The binder, an antibody Fv, covered a largely helical surface of the antibiotic biosynthesis monooxygenase from Leifsonia sp. LS1, together with adjoining loop and strand residues. Acidic side chains lay there alongside hydrophobic ones. All structures and binding effects described here were inferred by computation, not observed. Residues are numbered sequentially along each chain, without a standard antibody scheme.

Target sequence: MTMSTTLIATFTARAGEGATVARLIATYADVVRSEPGNERFEPFTDAEDDHRFVVVESYRDDDAFAAHLEARANADFNTELLHHIVEPASVLQFLHPAGA

Starting design: VH: QVQLQQSGAELMKPGASVKISCKATGYTIKYYYMEWVKQRPGHGLEWIGEILPLVGKPHYNEKFKGKATFTADKSSNTAYMQLSSLTSEDSAVYYCARVPLGGLGTMAYWGQGTSVTVSS VL: DIKMTQSPSSMYASLGERVTITCKASQDINKLLNWFQQKPGKSPKTLIYRADDLDDGVPSRFSGSGSGQDYSLTISSLEYEDMGIYYCLQPDFHRRTFGSGTKLEIK

Predicted complex (target, then binder):
Amino acid sequence: MTMSTTLIATFTARAGEGATVARLIATYADVVRSEPGNERFEPFTDAEDDHRFVVVESYRDDDAFAAHLEARANADFNTELLHHIVEPASVLQFLHPAGA
Amino acid sequence: QVQLQQSGAELMKPGASVKISCKATGYTIKYYYMEWVKQRPGHGLEWIGEILPLVGKPHYNEKFKGKATFTADKSSNTAYMQLSSLTSEDSAVYYCARVPLGGLGTMAYWGQGTSVTVSS
Amino acid sequence: DIKMTQSPSSMYASLGERVTITCKASQDINKLLNWFQQKPGKSPKTLIYRADDLDDGVPSRFSGSGSGQDYSLTISSLEYEDMGIYYCLQPDFHRRTFGSGTKLEIK
């Protein structure tokens, strides 16, 4: 039995660039969801601020997440994303199932 | 506060091997590439390669294949570089550095450097 | 490998002068270029990422510019603490290349 790798990614579109970031992440989401090891890749915006993005991600195991990190599409997406967000890079938070 | 603490200076004989450590505090190394860089006086910075500790996957500059070997110990939060078959050309300061996830090569955090001197 | 040609290799400048250092990439790198400063006896420190974004805590006298293959770092008014070696880096996916460095000395 393997442990899923679960995380959230957050980033904030620069002023006036919300639609640009939304298009970038929507296109990229299709690519990520086609990865054999991806279980979830769901982009959201904050309900009160459409410039604040949250992406919920899950991968079958650490090897699947490593494959995602090593993919050229990941590098290409992040290269373009960085020109349109406030942060120096996406902020990642890795998660474990709640409960003992 | 992210910090990278490297092992101390090494005085080595030709033909020996040395293992340099890079202990991280303030974050868990598992999910972040760790970069290794060589600096000889007058030669600037040379990228040696990197490791993804999550699965132990390395990428080496071709010049350093067979010379450098990267490992990582997730339980001690420490990355390692071993240099083999030392010669005087390996005398240098070696740095570890962390790249933020997003894959784009900003080495935002650097270790203090480890001096390796290979006697002739 | 993407080659980075950095110039000049060294320079002297006076306090308060405007200083410009250049890097040329062997191919279009789409502003994926970082600048680092290494003060004497210290580890390198990021100054600029994405060609023109200042890292946190970097004084506003530093600026970056460029696109395509041609990039520059400018210090608008040189201060004593700016003495050191400056490097550009292209951070290509799994194969990074540094420029040769520019040593900046105060005369």

Each candidate was made from the baseline, the best design up to that point, and compared with it.

The first candidate changed heavy Lys57, a CDR-H2 residue resting against target Glu70, to Gln. This was predicted to be a neutral change, and the baseline stood. Gln only grazed Glu70, suggesting that the lysine contact had contributed little.

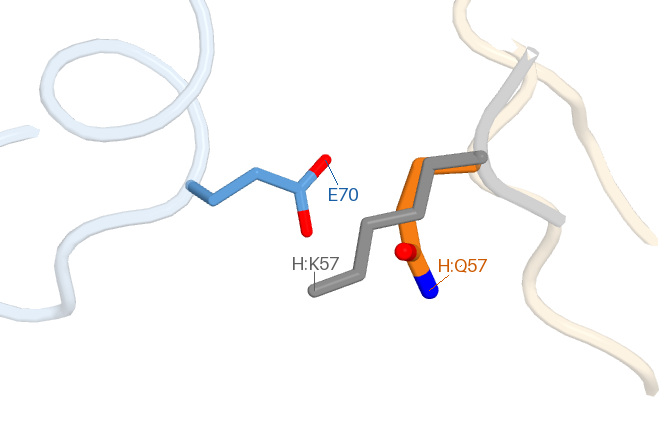
Heavy Lys57 to Gln beside target Glu70, with the old side chain gray, the new one orange and target residues blue, as in all close-ups. Dashes in these pictures mark polar contacts in a single prediction; the discussion ignores those that don't recur across predictions.

Heavy Gly102 in CDR-H3, which had no stable contact, was next mutated to Glu. One would expect this candidate to bind more tightly, and it became the baseline. Glu102 hydrogen-bonded to target His68 and Asn74 and lay against Leu69 and Asn78. Filling an unused position apparently outweighed both the like charge of nearby target Glu57 and the loss of heavy Tyr33's hydrogen bond to target Glu70.

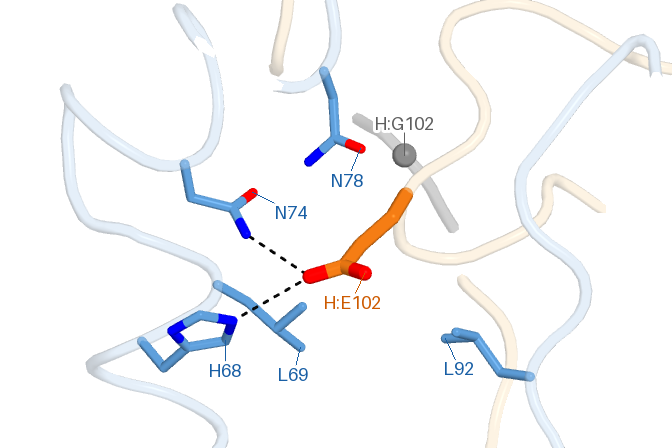
Heavy Gly102 to Glu among target His68, Leu69, Asn74, Asn78 and Leu92.

The next candidate combined heavy Tyr31 to Leu, Pro100 to Ile and Gly103 to Asp with light Leu32 to Asp. Heavy Tyr31 had touched target Phe94, heavy Pro100 target Ala89, and light Leu32 target Thr79 and His83, while heavy Gly103 skimmed target Leu82, Pro88 and Ala89. Predicted binding was far weaker, and the candidate was discarded. It could not be placed reliably on the target, so no contacts explained the result, although carboxylates beside nonpolar surface may have been costly.

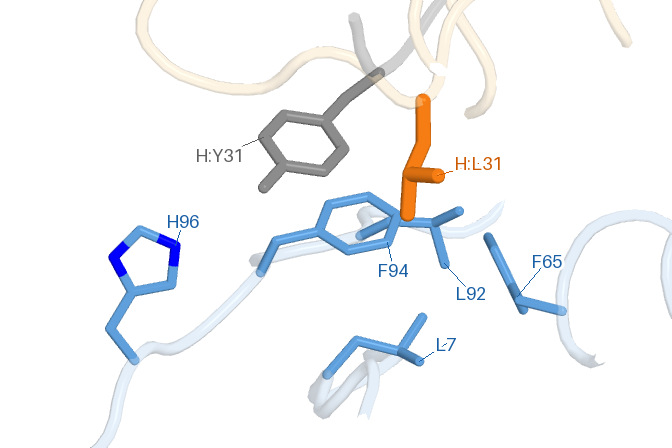
Heavy Tyr31 to Leu near target Phe65, Leu92 and Phe94, with the candidate laid onto the earlier design's pose.

Heavy Val55 to Pro was paired with heavy Pro100 to Lys. The valine had met target Asp62, Asp63 and Ala66, and the proline target Ala89. As a result of these mutations, much computed affinity was lost, and neither was kept. Pro55 retained only Ala66, Lys100 brushed target Pro88, and heavy Leu101 left target Phe65 and Leu69. Moving prolines into and out of the loops may have disturbed their fit.

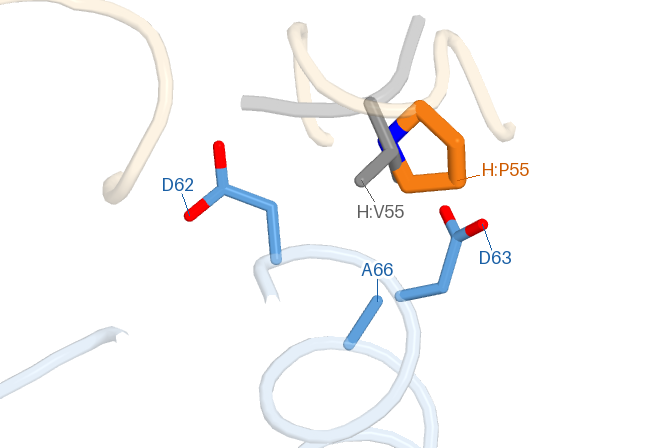
Heavy Val55 to Pro beside target Asp62, Asp63 and Ala66.

Another candidate carried heavy Tyr31 to Trp, Lys57 to His, Leu101 to Ser and Thr106 to Asn. Leu101 had sat among target Phe65, Leu69, Leu92 and Phe94, while Tyr31 touched target Phe94, Lys57 target Glu70 and Thr106, lightly, target Pro88. Following these mutations, the binder was predicted to hold far less tightly and was set aside. Trp31 gained contacts and His57 hydrogen-bonded to Glu70, but Asn106 made no lasting contact and Ser101 merely grazed Leu92. Vacating the hydrophobic patch was a plausible cause, though it was not tested alone.

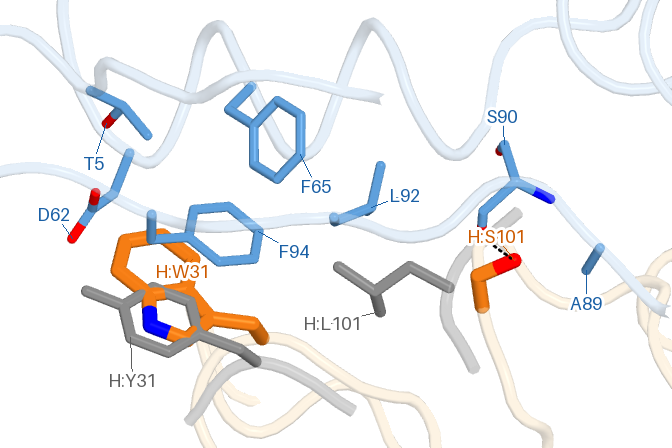
Heavy Leu101 to Ser and Tyr31 to Trp near target Phe65, Leu92 and Phe94.

Heavy Leu104, which leaned on target Leu82, was then mutated to Ser. When this was introduced, the prediction was for much looser binding, and Leu stayed. Ser scarcely reached target Thr79 and Leu82, and heavy Glu102 lost its hold on target Asn74 and Asn78. A nonpolar residue here seemed both to cover Leu82 and to steady CDR-H3.

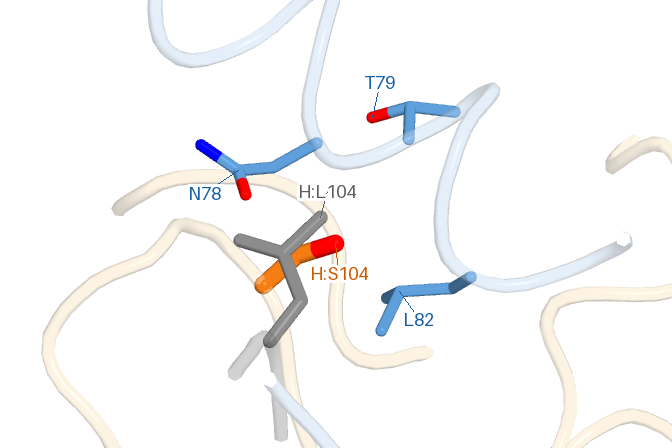
Heavy Leu104 to Ser beside target Asn78, Thr79 and Leu82.

Heavy Tyr33 to Arg came with light Leu32 to Ile. The tyrosine had only skirted target Leu69 and Glu70, and the leucine had met target Thr79 and His83. The pair was predicted to give a better binder and entered the baseline. Arg33 formed a salt bridge with Glu70 and a hydrogen bond to the Leu69 backbone, while Ile32 lay against target Leu82 and His83. Both complemented their surroundings, and their shares could not be separated.

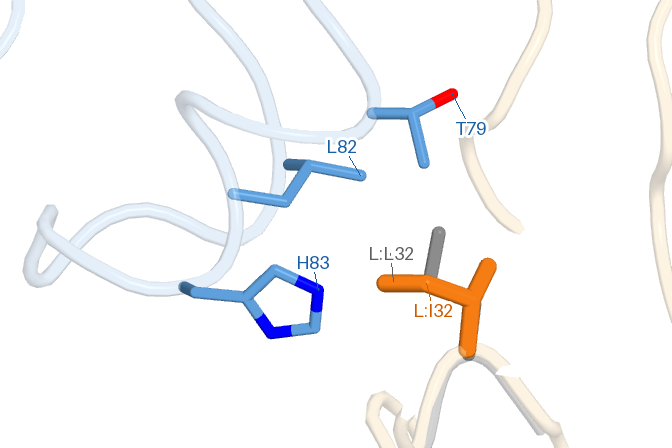
Light Leu32 to Ile beside target Thr79, Leu82 and His83.

Heavy Leu54, in contact with target Asp62, Phe65 and Ala66, was changed to Lys. One would expect this candidate to bind more weakly, and it was dropped. Lys54 formed a salt bridge with Asp62, but the bridges from heavy Lys30 to target Asp62 and heavy Arg33 to target Glu70 disappeared. The new charge probably competed with Lys30 for the same partner.

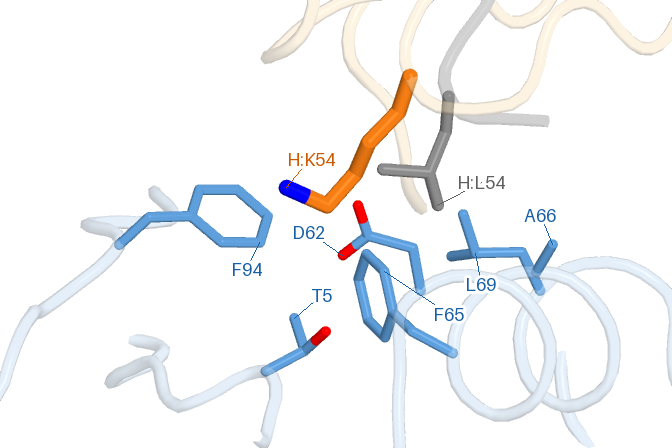
Heavy Leu54 to Lys near target Asp62, Phe65 and Ala66.

Heavy Gly105, which had no persistent contact, was mutated to Ala. Predicted binding was on par with the baseline, so Gly remained. The methyl group just reached target Ala89, presumably too little to matter, and heavy Lys57 slipped off target Glu70.

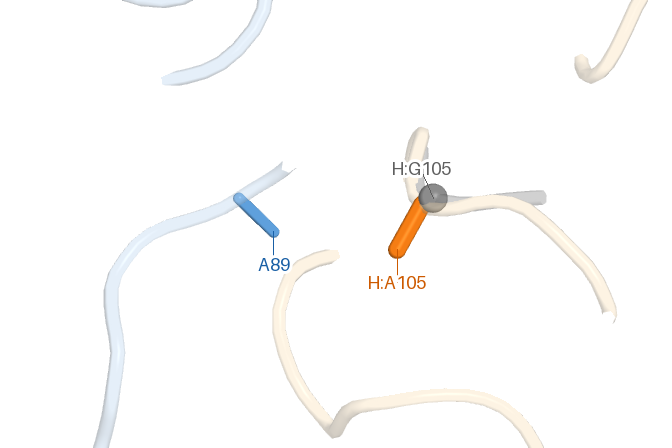
Heavy Gly105 to Ala beside target Ala89.

Heavy Lys30 to Asn, Tyr31 to Val and Leu101 to Val were combined with light Tyr49 to Met. The old residues had respectively engaged target Asp62, Phe94, the hydrophobic patch and Pro88. As a result of the set, computed affinity was lost, and the baseline held. Heavy Val31 and light Met49 kept their partners, but heavy Asn30 gave up the salt bridge and heavy Val101 reached only target Leu69. Heavy Glu102 also lost its bond to target Asn74, and any of these losses could have contributed.

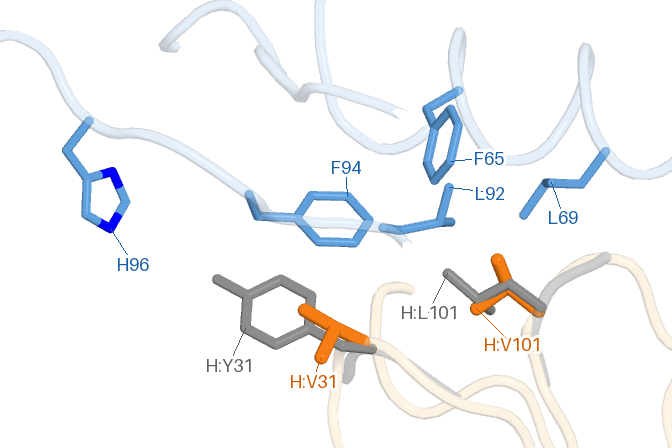
Heavy Leu101 to Val and Tyr31 to Val near target Phe65, Leu69, Leu92 and Phe94.

Light Lys31, at the fringe of target His83, was changed to Gln. Following this mutation, the binder was predicted to hold about as tightly, and the baseline was unchanged. Gln made no stable contact, consistent with a peripheral position.

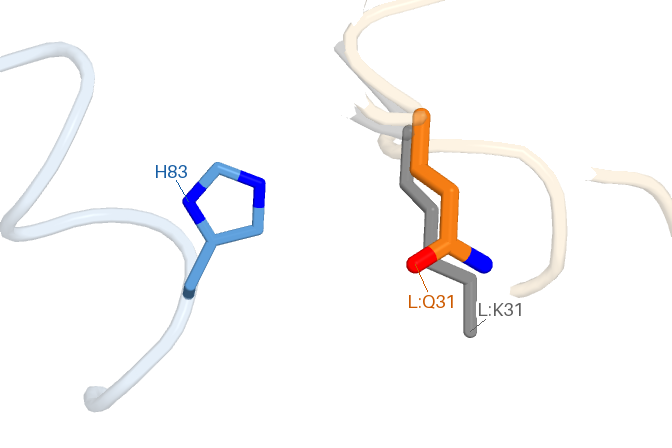
Light Lys31 to Gln near target His83.

A further candidate joined heavy Lys57 to His and Leu101 to Phe with light Arg50 to Trp and Phe93 to Tyr. Light Arg50 had hydrogen-bonded to the backbone of target Leu82, Ile85, Val86 and Glu87, despite nearby target Arg14. Heavy Leu101 had occupied the hydrophobic patch, heavy Lys57 had touched target Glu70, and light Phe93 target Glu70 and Ala75. With these mutations introduced, modelled binding was far looser, and none was kept. Trp50 retained only nonpolar contact with Leu82, Phe101 lost target Phe94, and Tyr93 lost Ala75. His57 bonded to Glu70, but heavy Arg33 and His59 no longer did. Losing the arginine's backbone bonds, which an indole could hardly reproduce, was one likely cause.

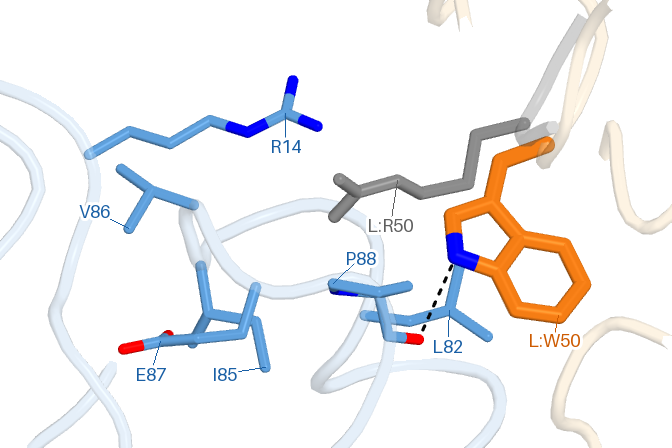
Light Arg50 to Trp beside target Arg14, Leu82, Ile85, Val86 and Glu87.

Heavy Leu54 to Met and Leu104 to Pro were tried with light Asn30 to Asp and Asp92 to Leu. Heavy Leu54 had touched target Asp62, Phe65 and Ala66, and heavy Leu104 target Thr79 and Leu82. Light Asn30 had hydrogen-bonded to target His83, while light Asp92 had no regular partner. The combination was predicted to be a better binder and became the baseline. Met54 exchanged Ala66 for target Phe94, Pro104 kept both contacts, Asp30 kept the His83 bonds despite nearby target Glu80, and the new light Leu92 brushed Thr79. These small shifts did not clearly explain the gain, though proline may have stiffened CDR-H3.

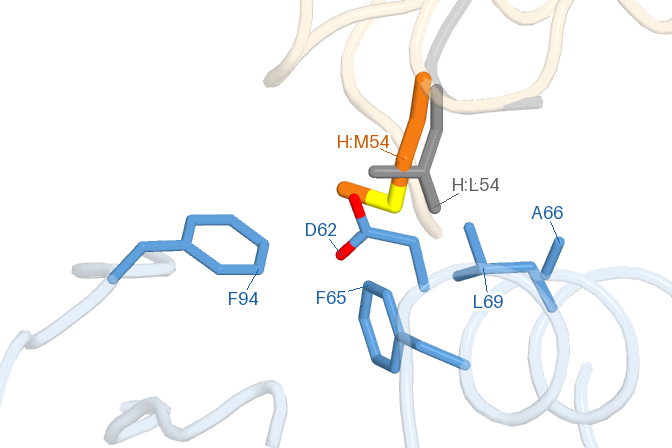
Heavy Leu54 to Met near target Asp62, Phe65, Ala66 and Phe94.

Heavy Met54, against target Asp62, Phe65 and Phe94, was returned to Leu, and heavy Pro58, which touched no target residue, became Gly. One would expect this candidate to bind about as tightly, and the baseline was retained. Leu54 traded Phe94 for target Ala66, Gly58 made no contact, and heavy Lys57 gained a salt bridge with target Glu70. Methionine therefore seemed unlikely to account for the preceding gain.

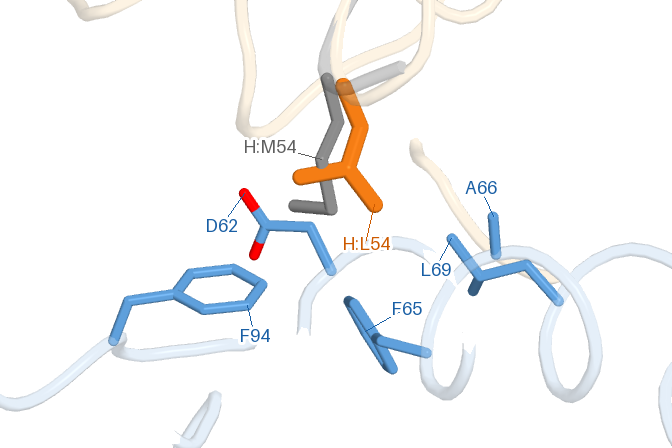
Heavy Met54 to Leu near target Asp62, Phe65, Ala66 and Phe94.

Heavy Met54 to Leu recurred with heavy Glu102 to Gly, heavy Pro104 to Ala and light Asp30 to Asn. Met54 had the contacts just described, Glu102 had bonded to target His68 and Asn74, Pro104 had covered target Thr79 and Leu82, and Asp30 had bonded to target His83. Predicted binding was far weaker, and the candidate was rejected. Leu54 and Asn30 stayed engaged, whereas Gly102 and Ala104 hardly reached the target. Trimming CDR-H3 was the likeliest cause, in keeping with the earlier single mutations at both positions.

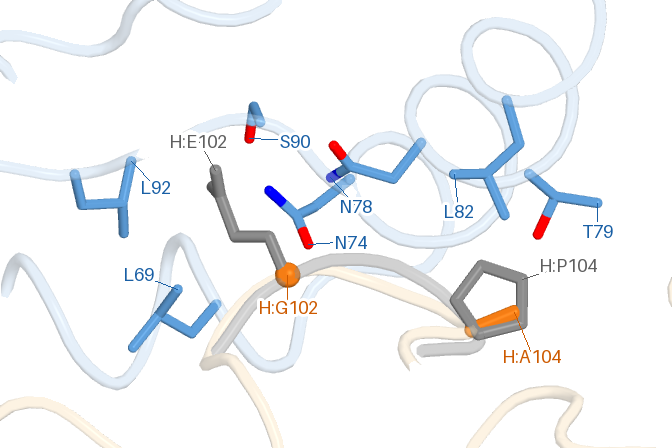
Heavy Glu102 to Gly and Pro104 to Ala near target Asn74, Asn78, Thr79 and Leu82.

Heavy Val55 to Phe and Lys57 to Leu were combined with light Asp30 to Thr and Tyr49 to Phe. Val55 had met target Asp62, Asp63 and Ala66, and the others target Glu70, His83 and Pro88, respectively. As a result of these mutations, predicted affinity fell, and they were not adopted. Phe55 spread onto target Phe65 and Leu69, Leu57 and Phe49 kept their partners, and Thr30 kept only the backbone bond to His83. The salt bridges of heavy Lys30 and Arg33 were lost, perhaps because the bulkier ring shifted the fit.

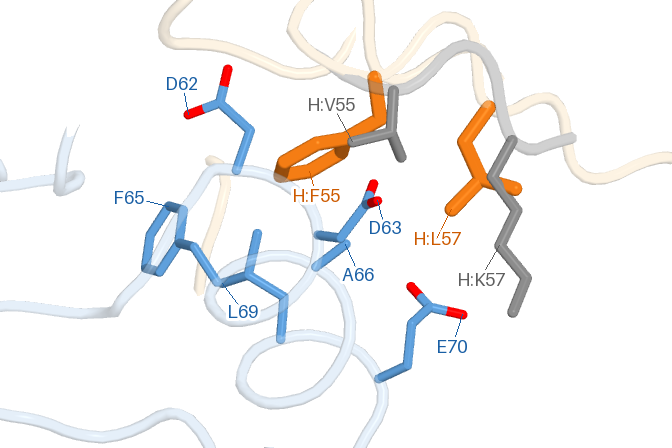
Heavy Val55 to Phe and Lys57 to Leu near target Asp62, Phe65, Ala66, Leu69 and Glu70.

The best design overall carried heavy Tyr33 to Arg, Leu54 to Met, Gly102 to Glu and Leu104 to Pro, with light Asn30 to Asp, Leu32 to Ile and Asp92 to Leu. It was predicted to bind far better than the start, with a confidently modelled interface.

Final design: VH: QVQLQQSGAELMKPGASVKISCKATGYTIKYYRMEWVKQRPGHGLEWIGEILPMVGKPHYNEKFKGKATFTADKSSNTAYMQLSSLTSEDSAVYYCARVPLEGPGTMAYWGQGTSVTVSS VL: DIKMTQSPSSMYASLGERVTITCKASQDIDKILNWFQQKPGKSPKTLIYRADDLDDGVPSRFSGSGSGQDYSLTISSLEYEDMGIYYCLQPLFHRRTFGSGTKLEIK

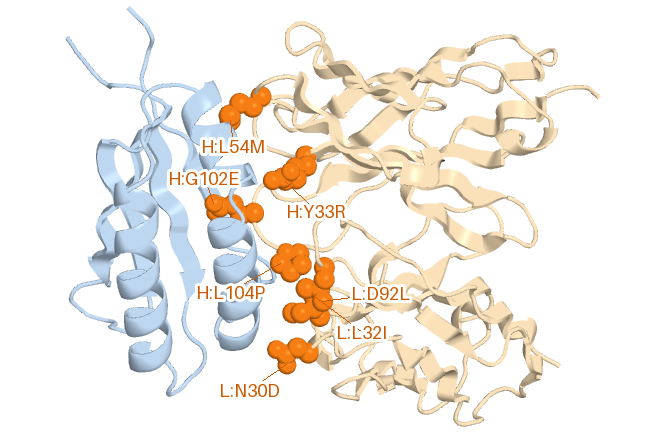
The final complex, with the target pale blue, the binder pale orange and side chains that differ from the start as orange spheres.

The predictions favored an interface centered on CDR-H3: Leu at heavy 101 against target Leu69, Leu92 and Phe94, Glu at heavy 102 bonding to target His68 and Asn74, and Leu or Pro at heavy 104 over target Thr79 and Leu82. Around it, they favored heavy Lys30 and Arg33 opposite target Asp62 and Glu70, Leu or Met at heavy 54, Val at heavy 55, light Arg50 along the target backbone, and light Asp30 and Ile32 at target His83. Several of these preferences rested on combined mutations. Heavy 57 and light 31 tolerated Gln, and heavy 105 tolerated Ala. The predictions argued against small side chains at heavy 101, 102 and 104, against lysine at heavy 54, and against new contacts won at the expense of established salt bridges and hydrogen bonds.